The binder covers a mixed surface on a TerB family tellurite resistance protein from Acanthopleuribacteraceae. Its first helix lies along a hydrophobic strip edged with acidic residues, while a long loop crosses a neighbouring patch of arginines and exposed backbone. All structures and binding effects described here are computed, and none has been measured.

Target sequence: MVRGNRARARAAAVKVMAKMALMDERFRASERAFLRDMMPPPADDAAIDRLLESVRHESLDSLTSEIRTYEDRFFIALRAFAMAHVDRDYDSREEKAFLRLVTLLGIKPEDRKLIEETQQRDRHETDFEPNPRLEQLFVRSSFAPMAK

Starting binder, a 72-residue minibinder: MKKLFGGLRVVAKMAIRLIKEQAAEYFKDDPEGLKEFEEKLDRKAENGELSEYDLFGPFDDIEEFVKSIMER

Here is the predicted structure of the unmutated complex.
Amino acid sequence: MVRGNRARARAAAVKVMAKMALMDERFRASERAFLRDMMPPPADDAAIDRLLESVRHESLDSLTSEIRTYEDRFFIALRAFAMAHVDRDYDSREEKAFLRLVTLLGIKPEDRKLIEETQQRDRHETDFEPNPRLEQLFVRSSFAPMAK
Amino acid sequence: MKKLFGGLRVVAKMAIRLIKEQAAEYFKDDPEGLKEFEEKLDRKAENGELSEYDLFGPFDDIEEFVKSIMER
């Protein structure tokens, strides 16, 4: 069933995001809110704490291995980059963690640049037409609404 | 809608565009219903009443999504 595959992919993405947040010793309120927005309701603090505990002893290697398609890997990387910039406090620890994630997910160099460009443009432009590559990846991903 | 998908408004834009395309087919014989749906969807997006989970999470078909939006 298409619904079951998407739910699994999205749950795996939430776990990767939670692990990325834990790797940042300055786990910020903005990152907690970011995780809450991805989780099925009710996503109270207890649910978030259980999520964080569930990935605490998992390796990033193990968690990323559950992301089966390139399109899903791309959007996990894009989302992780956005989370690291959510309050503009992006430092060398977050950069190192992101680079490791990109390596484990196998993100192509061109698509890494697309991630950086997309985040920068979205920060500075209120409305812009998405890059065609970004759109192509999105419609093929598990994160597009009602994907068939 | 700065908070959706990590504050990436372009991703939310792509998502809403896809939803509207599917709604146009779903409401192909009901142009007034389509207009009401799109206005409510846009209003919810503008007012921060759509969560990322609402847009990207629970729904696998347009009928379920439309009911969710119109009943709230």

Each design mutates the binder's parent sequence, meaning the best one so far, and is compared with it.

## Design 1: Val11Ser, Glu64Tyr

Val11, in the binder's first helix, packs against target Phe138, and Glu64, in its third, forms a salt bridge with target Arg3. Predicted affinity is lower with these mutations. Ser11 only grazes the target and Tyr64 finds no stable partner. Losing either the hydrophobic contact or the charge pair could be responsible.

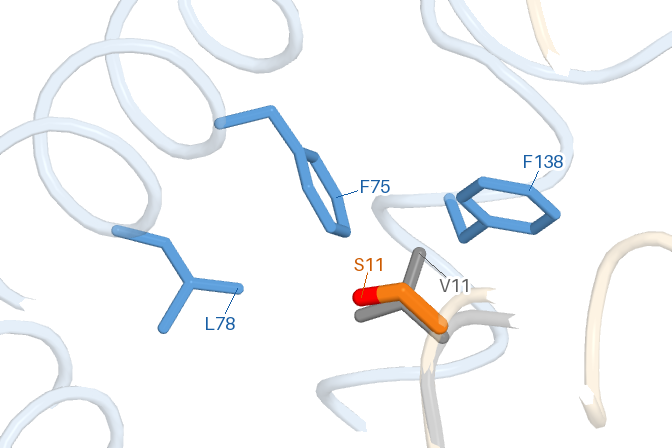
Val11Ser near target Phe75, Leu78 and Phe138, with the old side chain gray, the new one orange and target residues blue. The close-ups each come from a single predicted structure, whose polar contacts are dashed; only those that persist from model to model count as bonds in the text.

## Design 2: Phe5Glu, Glu52Asp, Phe56Asn

All three positions lie in binder loops. Phe5 brushes target Phe34 and Arg79, Glu52 pairs with that arginine, and Phe56 packs on target Phe138, Phe143 and Pro145.

The result is a predicted gain, and this becomes the parent sequence. Asp52 keeps the salt bridge, packs on target Asp37 and Met38, and hydrogen-bonds to Asp37 through its backbone. Asn56 retains the Phe143 contact and a backbone bond to target Arg10, while Glu5 meets target Ala33. Shorter side chains may let the long loop settle closer, although no mutation can be credited alone.

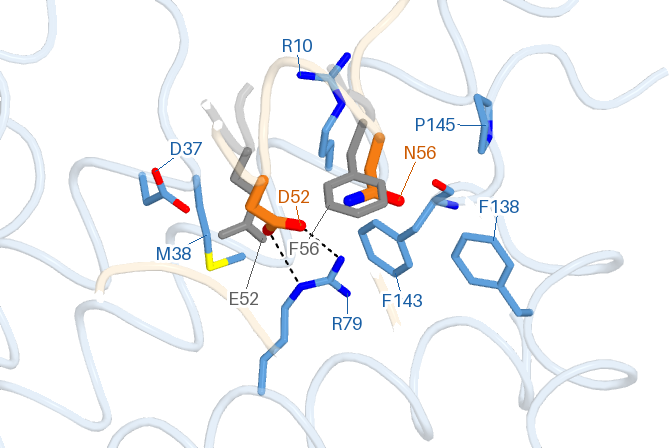
Phe56Asn and Glu52Asp, with target Arg10, Asp37, Met38, Arg79, Phe138, Phe143 and Pro145.

## Design 3: Arg17Lys, Leu55Pro, Asp60Leu

Arg17, on the first helix, forms salt bridges with target Glu129 and Glu135. In the long loop, Leu55 skims target Pro145 and Asp60 rests on target Arg3.

Predicted binding is reduced. Lys17 preserves the salt bridges, but Pro55 and Leu60 make no lasting contact, and the binder shifts, with its Leu8 leaving target Leu78 and Ala82. The loop mutations are the likelier cause: proline restricts the backbone, and leucine cannot complement an arginine's charge.

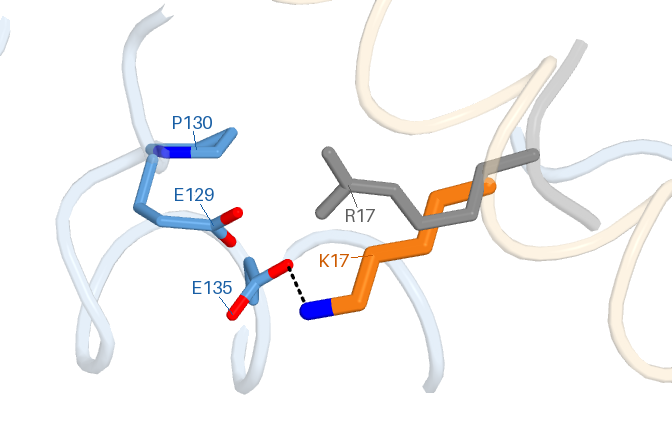
Arg17Lys beside target Glu129, Pro130 and Glu135.

## Design 4: Lys2Met, Phe65Arg

Lys2, near the binder's N-terminus, has no steady partner, and Phe65, in the third helix, lightly touches target Met146. The pair is predicted to be neutral and is not kept. Met2 stays free and Arg65 packs on target Pro145, suggesting that these peripheral positions contribute little.

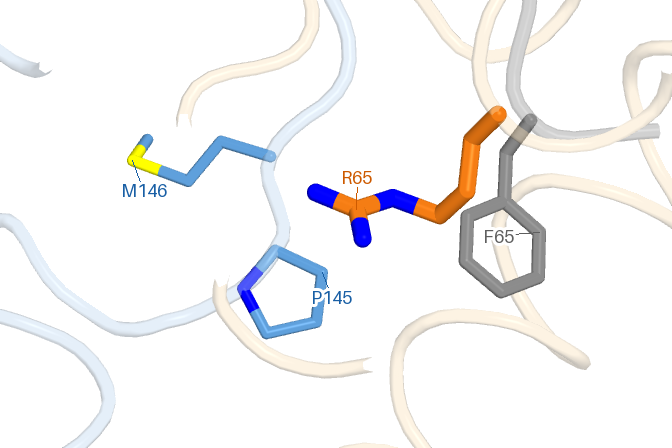
Phe65Arg with target Pro145 and Met146.

## Design 5: Glu5Tyr, Arg9Lys

Glu5 rests on target Ala33. Arg9, at the start of the first helix, hydrogen-bonds with target Asp122 and the backbone of target Glu125.

Predicted binding is unchanged, so the parent sequence stays. Tyr5 just reaches target Asp37. Lys9 loses the Glu125 bond but keeps those to Asp122 and adds a salt bridge there, so another long cation appears to suit this acidic edge.

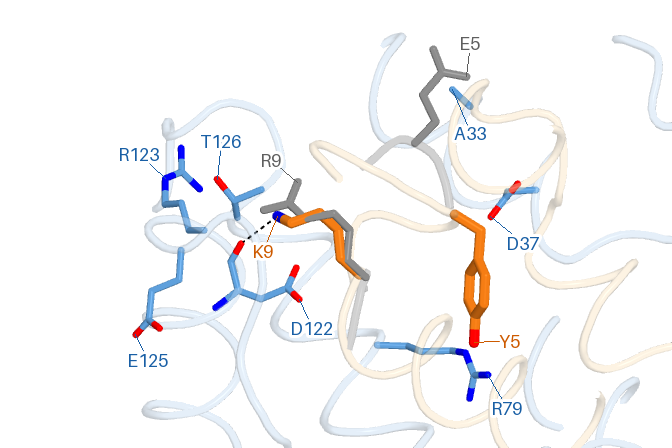
Arg9Lys and Glu5Tyr, with target Ala33, Asp37, Arg79, Asp122 and Glu125 among the residues drawn.

## Design 6: Asp52Ser

Asp52 holds target Asp37 through its backbone and target Arg79 through its charge. Predicted affinity is about the same with serine, which is not adopted. The salt bridge disappears, but the backbone bonds survive and the hydroxyl bonds to Asp37. The charge therefore seems dispensable when another polar contact replaces it.

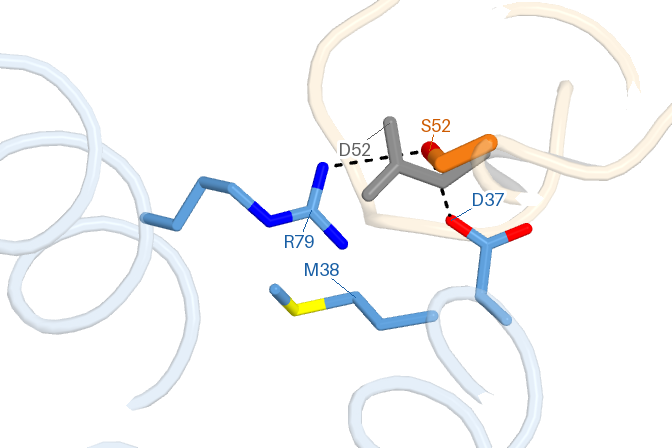
Asp52Ser with target Asp37, Met38 and Arg79.

## Design 7: Arg9Thr, Asp52Asn

Arg9 reaches target Asp122 and Glu125, while Asp52 links target Asp37 and Arg79. Mutating both gives a predicted loss.

Asn52 still hydrogen-bonds to both partners, whereas Thr9 keeps only its backbone bond to Asp122. Since position 52 has already tolerated losing its charge, the short, uncharged threonine is the stronger suspect.

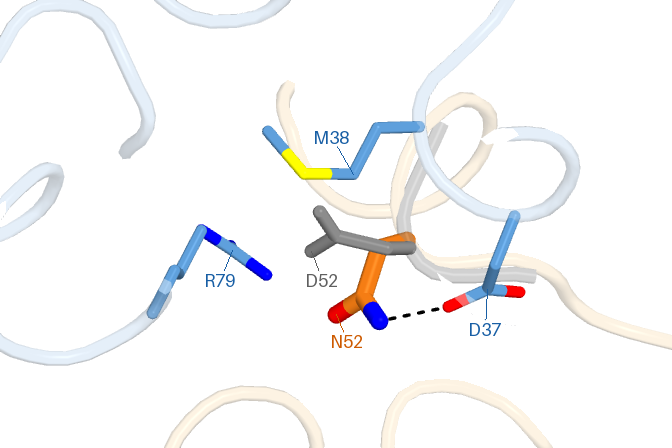
Asp52Asn with target Asp37, Met38 and Arg79.

## Design 8: Lys2Leu, Arg17Glu

Lys2 makes no stable contact, and Arg17 pairs with target Glu129 and Glu135. Predicted binding is essentially unchanged, and the parent sequence is retained.

Leu2 remains free, while Glu17 gives up the salt bridges and sits near the like charge of Glu135. The contacts do not explain this tolerance, though salt bridges exposed to water often contribute little.

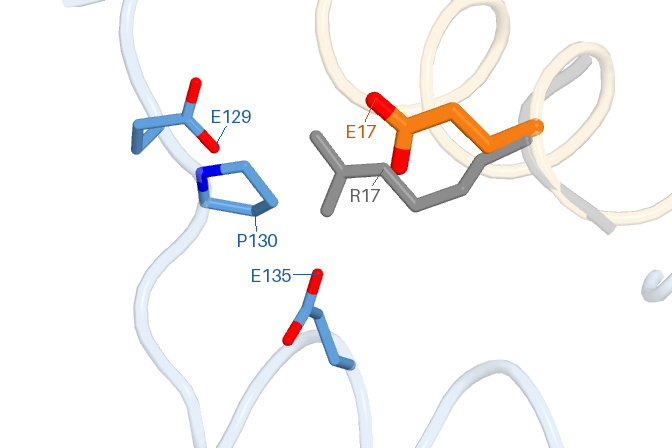
Arg17Glu beside target Glu129, Pro130 and Glu135.

## Design 9: Ala15Leu

Ala15, midway along the first helix, packs against target Phe138 and Pro145. Leucine here brings a large predicted loss.

Leu15 touches the same residues, but binder Val11 loses target Phe138 and binder Asn56 loses target Phe143. The methyl group of alanine probably fills the available space already, so a larger side chain pries its neighbours away.

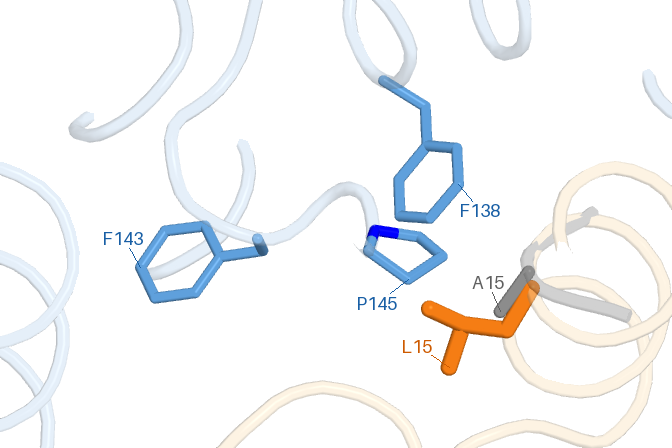
Ala15Leu with target Phe138, Phe143 and Pro145.

## Design 10: Leu8Met, Arg17Lys, Ser51Thr

Leu8, just before the first helix, packs on target Leu78, Ala82 and Asp122. Arg17 pairs with target Glu129 and Glu135, and Ser51, in the long loop, lies against target Asp37.

The combination is predicted to be neutral and is not carried forward. Met8 packs on target Phe34, Arg79 and Ala82, Lys17 keeps Glu135, and Thr51 stays on Asp37. Each mutation preserves the character of its side chain, which may explain the tolerance.

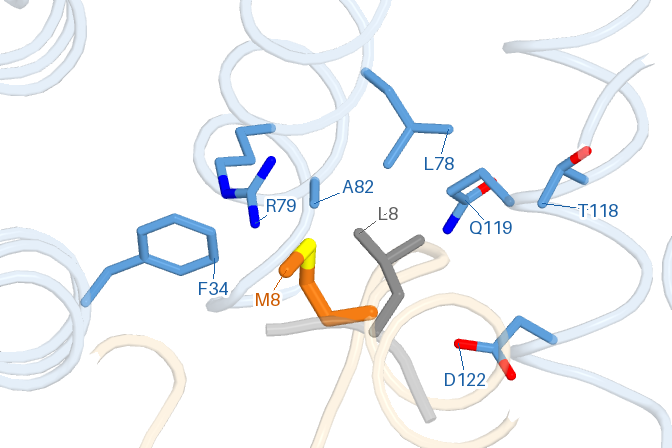
Leu8Met among target Phe34, Leu78, Arg79, Ala82, Thr118, Gln119 and Asp122.

## Design 11: Leu8Ala, Ala15Asp

Leu8 sits against target Leu78, Ala82 and Asp122, and Ala15 against target Phe138 and Pro145. Together the mutations are predicted to be deleterious.

Ala8 touches only target Phe34, Asp15 loses Phe138, and the backbone bonds from binder Arg9 and Val10 to Asp122 disappear. Removing hydrophobic bulk at one site and placing a charge in the other could each be costly.

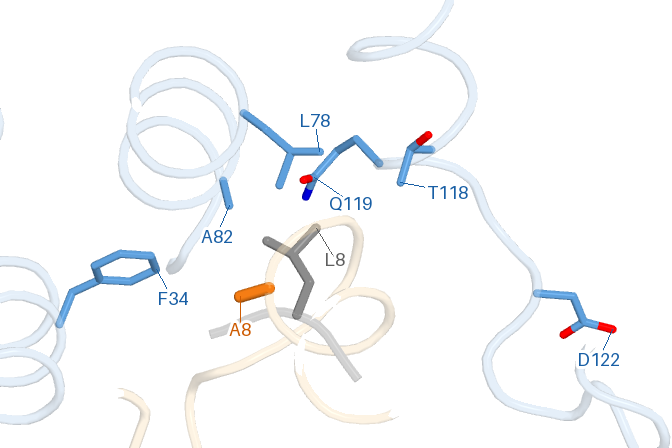
Leu8Ala with target Phe34, Leu78, Ala82, Thr118, Gln119 and Asp122.

## Design 12: Ser51Ala, Tyr53Leu, Pro58Lys

In the long loop, Ser51 touches target Asp37 and Pro58 brushes target Arg3. Tyr53 bonds to the Asp37 backbone and lies across the target from Met38 to Pro41.

Predicted affinity is lower. Ala51 and Leu53 lose steady contact, binder Asp52 loses its backbone bonds to Asp37, and Lys58 only grazes target Arg10. Aromatic rings pack well on prolines, so removing the tyrosine plausibly releases this stretch, though the other mutations may contribute.

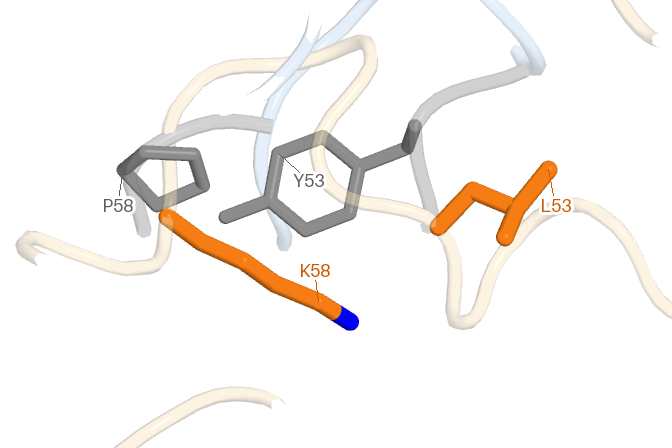
Tyr53Leu and Pro58Lys, with the old binder laid onto the new pose and no target residue close enough to draw.

## Design 13: Gln22Ser, Ser51Thr

Gln22, late in the first helix, packs on target Met146 and hydrogen-bonds to its backbone. Ser51 rests on target Asp37. Predicted binding is improved, and both mutations enter the parent sequence.

Ser22 keeps the packing without the hydrogen bond, and Thr51 stays on Asp37. The new contacts arise elsewhere: binder Leu18 reaches target Ala144, and binder Asn56 bonds to target Arg79 and the backbone of target Phe143. A smaller residue 22 may let the target's tail lie closer, but its effect is not isolated.

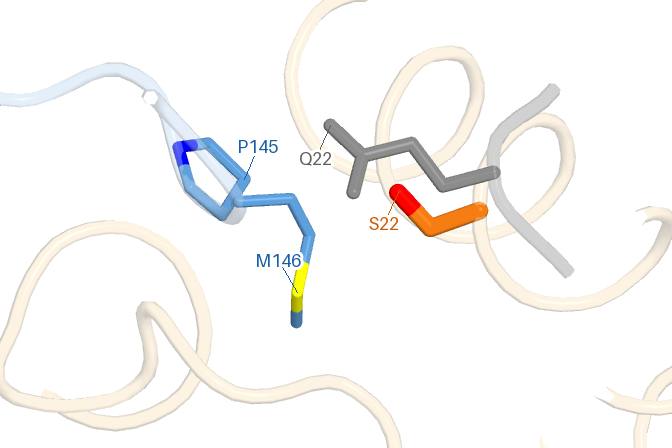
Gln22Ser with target Pro145 and Met146.

## Design 14: Gly6Leu, Asp61Glu, Ile62Met

Gly6, in the N-terminal loop, makes a backbone hydrogen bond to target Asp37. Asp61 skims target Arg3 and Met146, and Ile62, in the third helix, packs on Met146.

This design shows a predicted loss. Glu61 and Met62 remain near Met146, but Leu6 gives up the hydrogen bond and merely brushes target Val86. Glycine may permit a backbone shape that leucine cannot easily adopt.

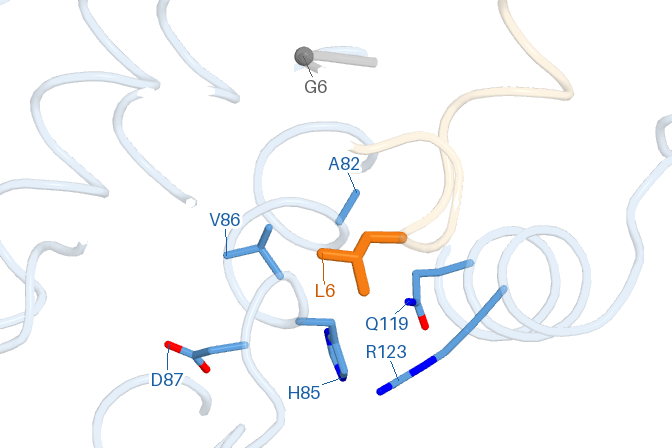
Gly6Leu, with the old binder laid onto the new pose, near target Ala82, His85, Val86, Asp87, Gln119 and Arg123.

## Design 15: Gly7Leu, Arg9Leu, Leu55Met

Gly7 lightly touches target Phe34 and Asp37, Arg9 bonds to target Asp122 and Glu125, and Leu55 skims target Phe143 and Pro145. Predicted binding is reduced.

Leu7 packs extensively, including on target Leu78, Phe81 and Ile115, but binder Leu8 loses Leu78 and Leu9 loses arginine's hydrogen bonds. Met55 changes little. The new packing seems to replace existing interactions without making up for them.

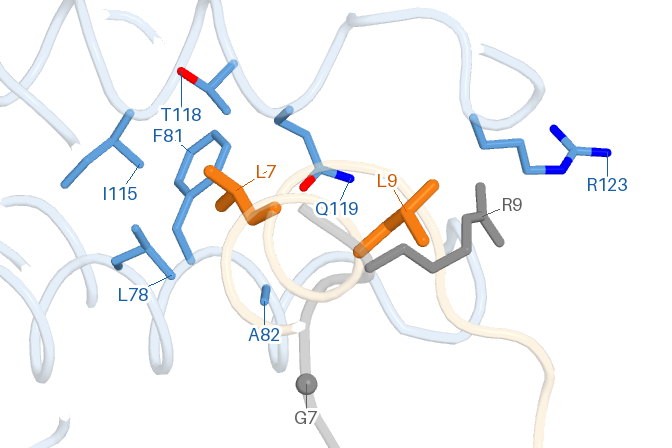
Gly7Leu and Arg9Leu, with target Leu78, Phe81, Ala82, Ile115, Thr118, Gln119 and Arg123.

## Design 16: Leu8Asn, Asp52Glu, Ile62Lys

Leu8 packs on target Leu78, Ala82 and Asp122, Asp52 engages target Asp37, Met38 and Arg79, and Ile62 lies on target Met146. The set is predicted to be deleterious.

Asn8 trades hydrophobic packing for hydrogen bonds to target Arg79 and Gln119. Glu52 keeps its salt bridge but brings its charge close to Asp37. Lys62 moves to target Lys148, and binder Ile19 and Ser22 also lose Met146. Any of these changes could carry the cost.

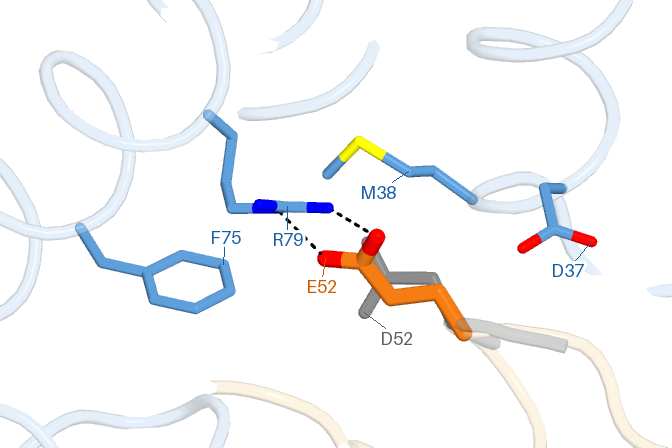
Asp52Glu with target Asp37, Met38, Phe75 and Arg79.

## Design 17: Glu5His, Asp52Ser

Glu5 now sits near the like charge of target Asp37, which Asp52 grips through its backbone while pairing with target Arg79. There is no predicted gain or loss, and the parent sequence stands.

His5 removes the apparent repulsion, and Ser52 again bonds to Asp37, while binder Asn56 loses its bonds to target Arg79 and Phe143. These effects may be small or may cancel.

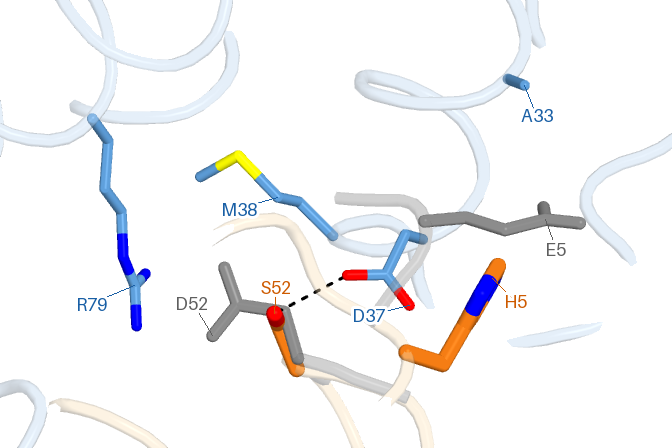
Asp52Ser and Glu5His, with target Ala33, Asp37, Met38 and Arg79.

## Design 18: Pro58Gly

Pro58, in the long loop, makes only glancing contact with target Arg10. Glycine is predicted to be beneficial and joins the parent sequence.

Gly58 touches the target no more than proline did. However, binder Asp52 gains a backbone bond and a salt bridge to Arg10, and binder Arg9 regains its salt bridge with target Asp122, although a few other contacts lapse. Freeing the backbone probably lets the loop fit better around Arg10.

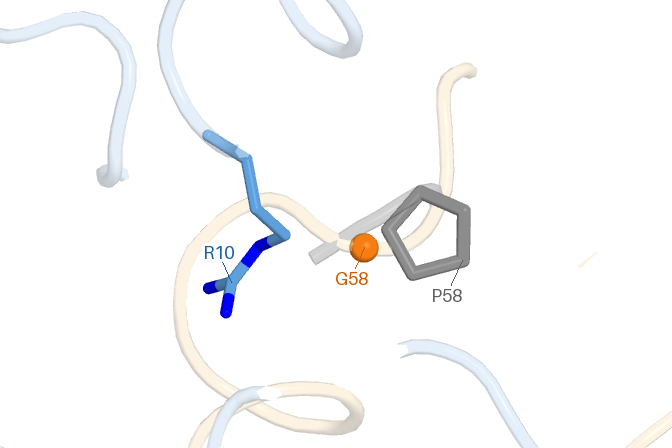
Pro58Gly beside target Arg10.

## Design 19: Ala15Met

Ala15 still packs against target Phe138 and Pro145. With methionine, predicted affinity is much lower, and the mutation is discarded.

Met15 keeps those partners, but the Arg9 salt bridge to target Asp122 is lost, as are backbone bonds from binder Asp52 to target Arg10 and from binder Gly57 to target Phe143. Even a flexible side chain seems too large here.

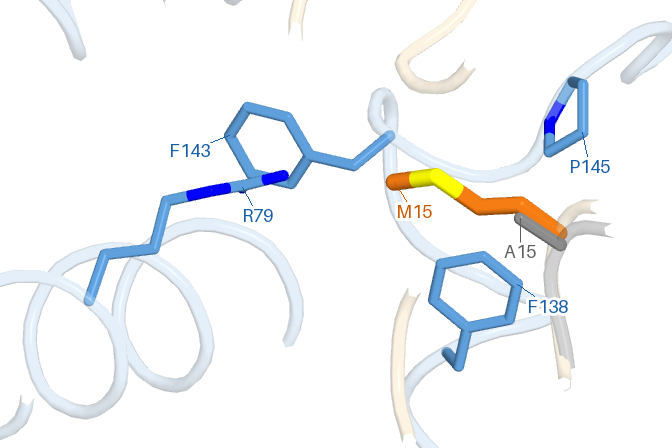
Ala15Met with target Arg79, Phe138, Phe143 and Pro145.

## What the target wants from a binder

The best sequence is design 18, which carries Phe5Glu, Gln22Ser, Ser51Thr, Glu52Asp, Phe56Asn and Pro58Gly. Its modelled interface is confident, and its predicted affinity is much higher than that of the starting binder.

Final sequence: MKKLEGGLRVVAKMAIRLIKESAAEYFKDDPEGLKEFEEKLDRKAENGELTDYDLNGGFDDIEEFVKSIMER

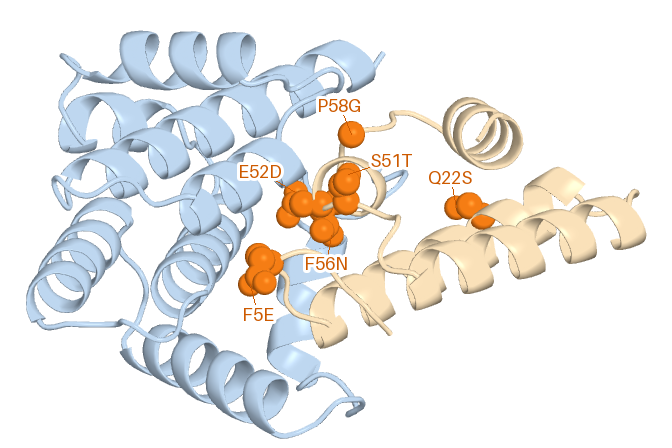
The final complex, with the target pale blue, the binder pale orange and side chains that differ from the start as orange spheres.

Along the binder's first helix, the predictions favor a close hydrophobic fit. Val11, Met14, Ala15, Leu18 and Ile19 cover the surface around target Phe138 and Pro145, and the clearest lesson is to keep position 15 as small as alanine. Designs with leucine or methionine at position 8, by target Ala82, and arginine or lysine at position 9, by target Asp122, hold up best. Binder positions 2, 5 and 17 are permissive.

In the long loop, the predictions favor aspartate or serine at 52 against target Asp37, Tyr53 over the target's prolines, and glycine at 58. Ser22, Thr51, Asn56 and the acidic residues facing target Arg3 are also worth keeping, though their support comes from combined mutations. Above all, the models advise against bulk at position 15, and more tentatively against leucine in place of binder Gly6 or Gly7, small or polar residues at 8, and uncharged residues at 9.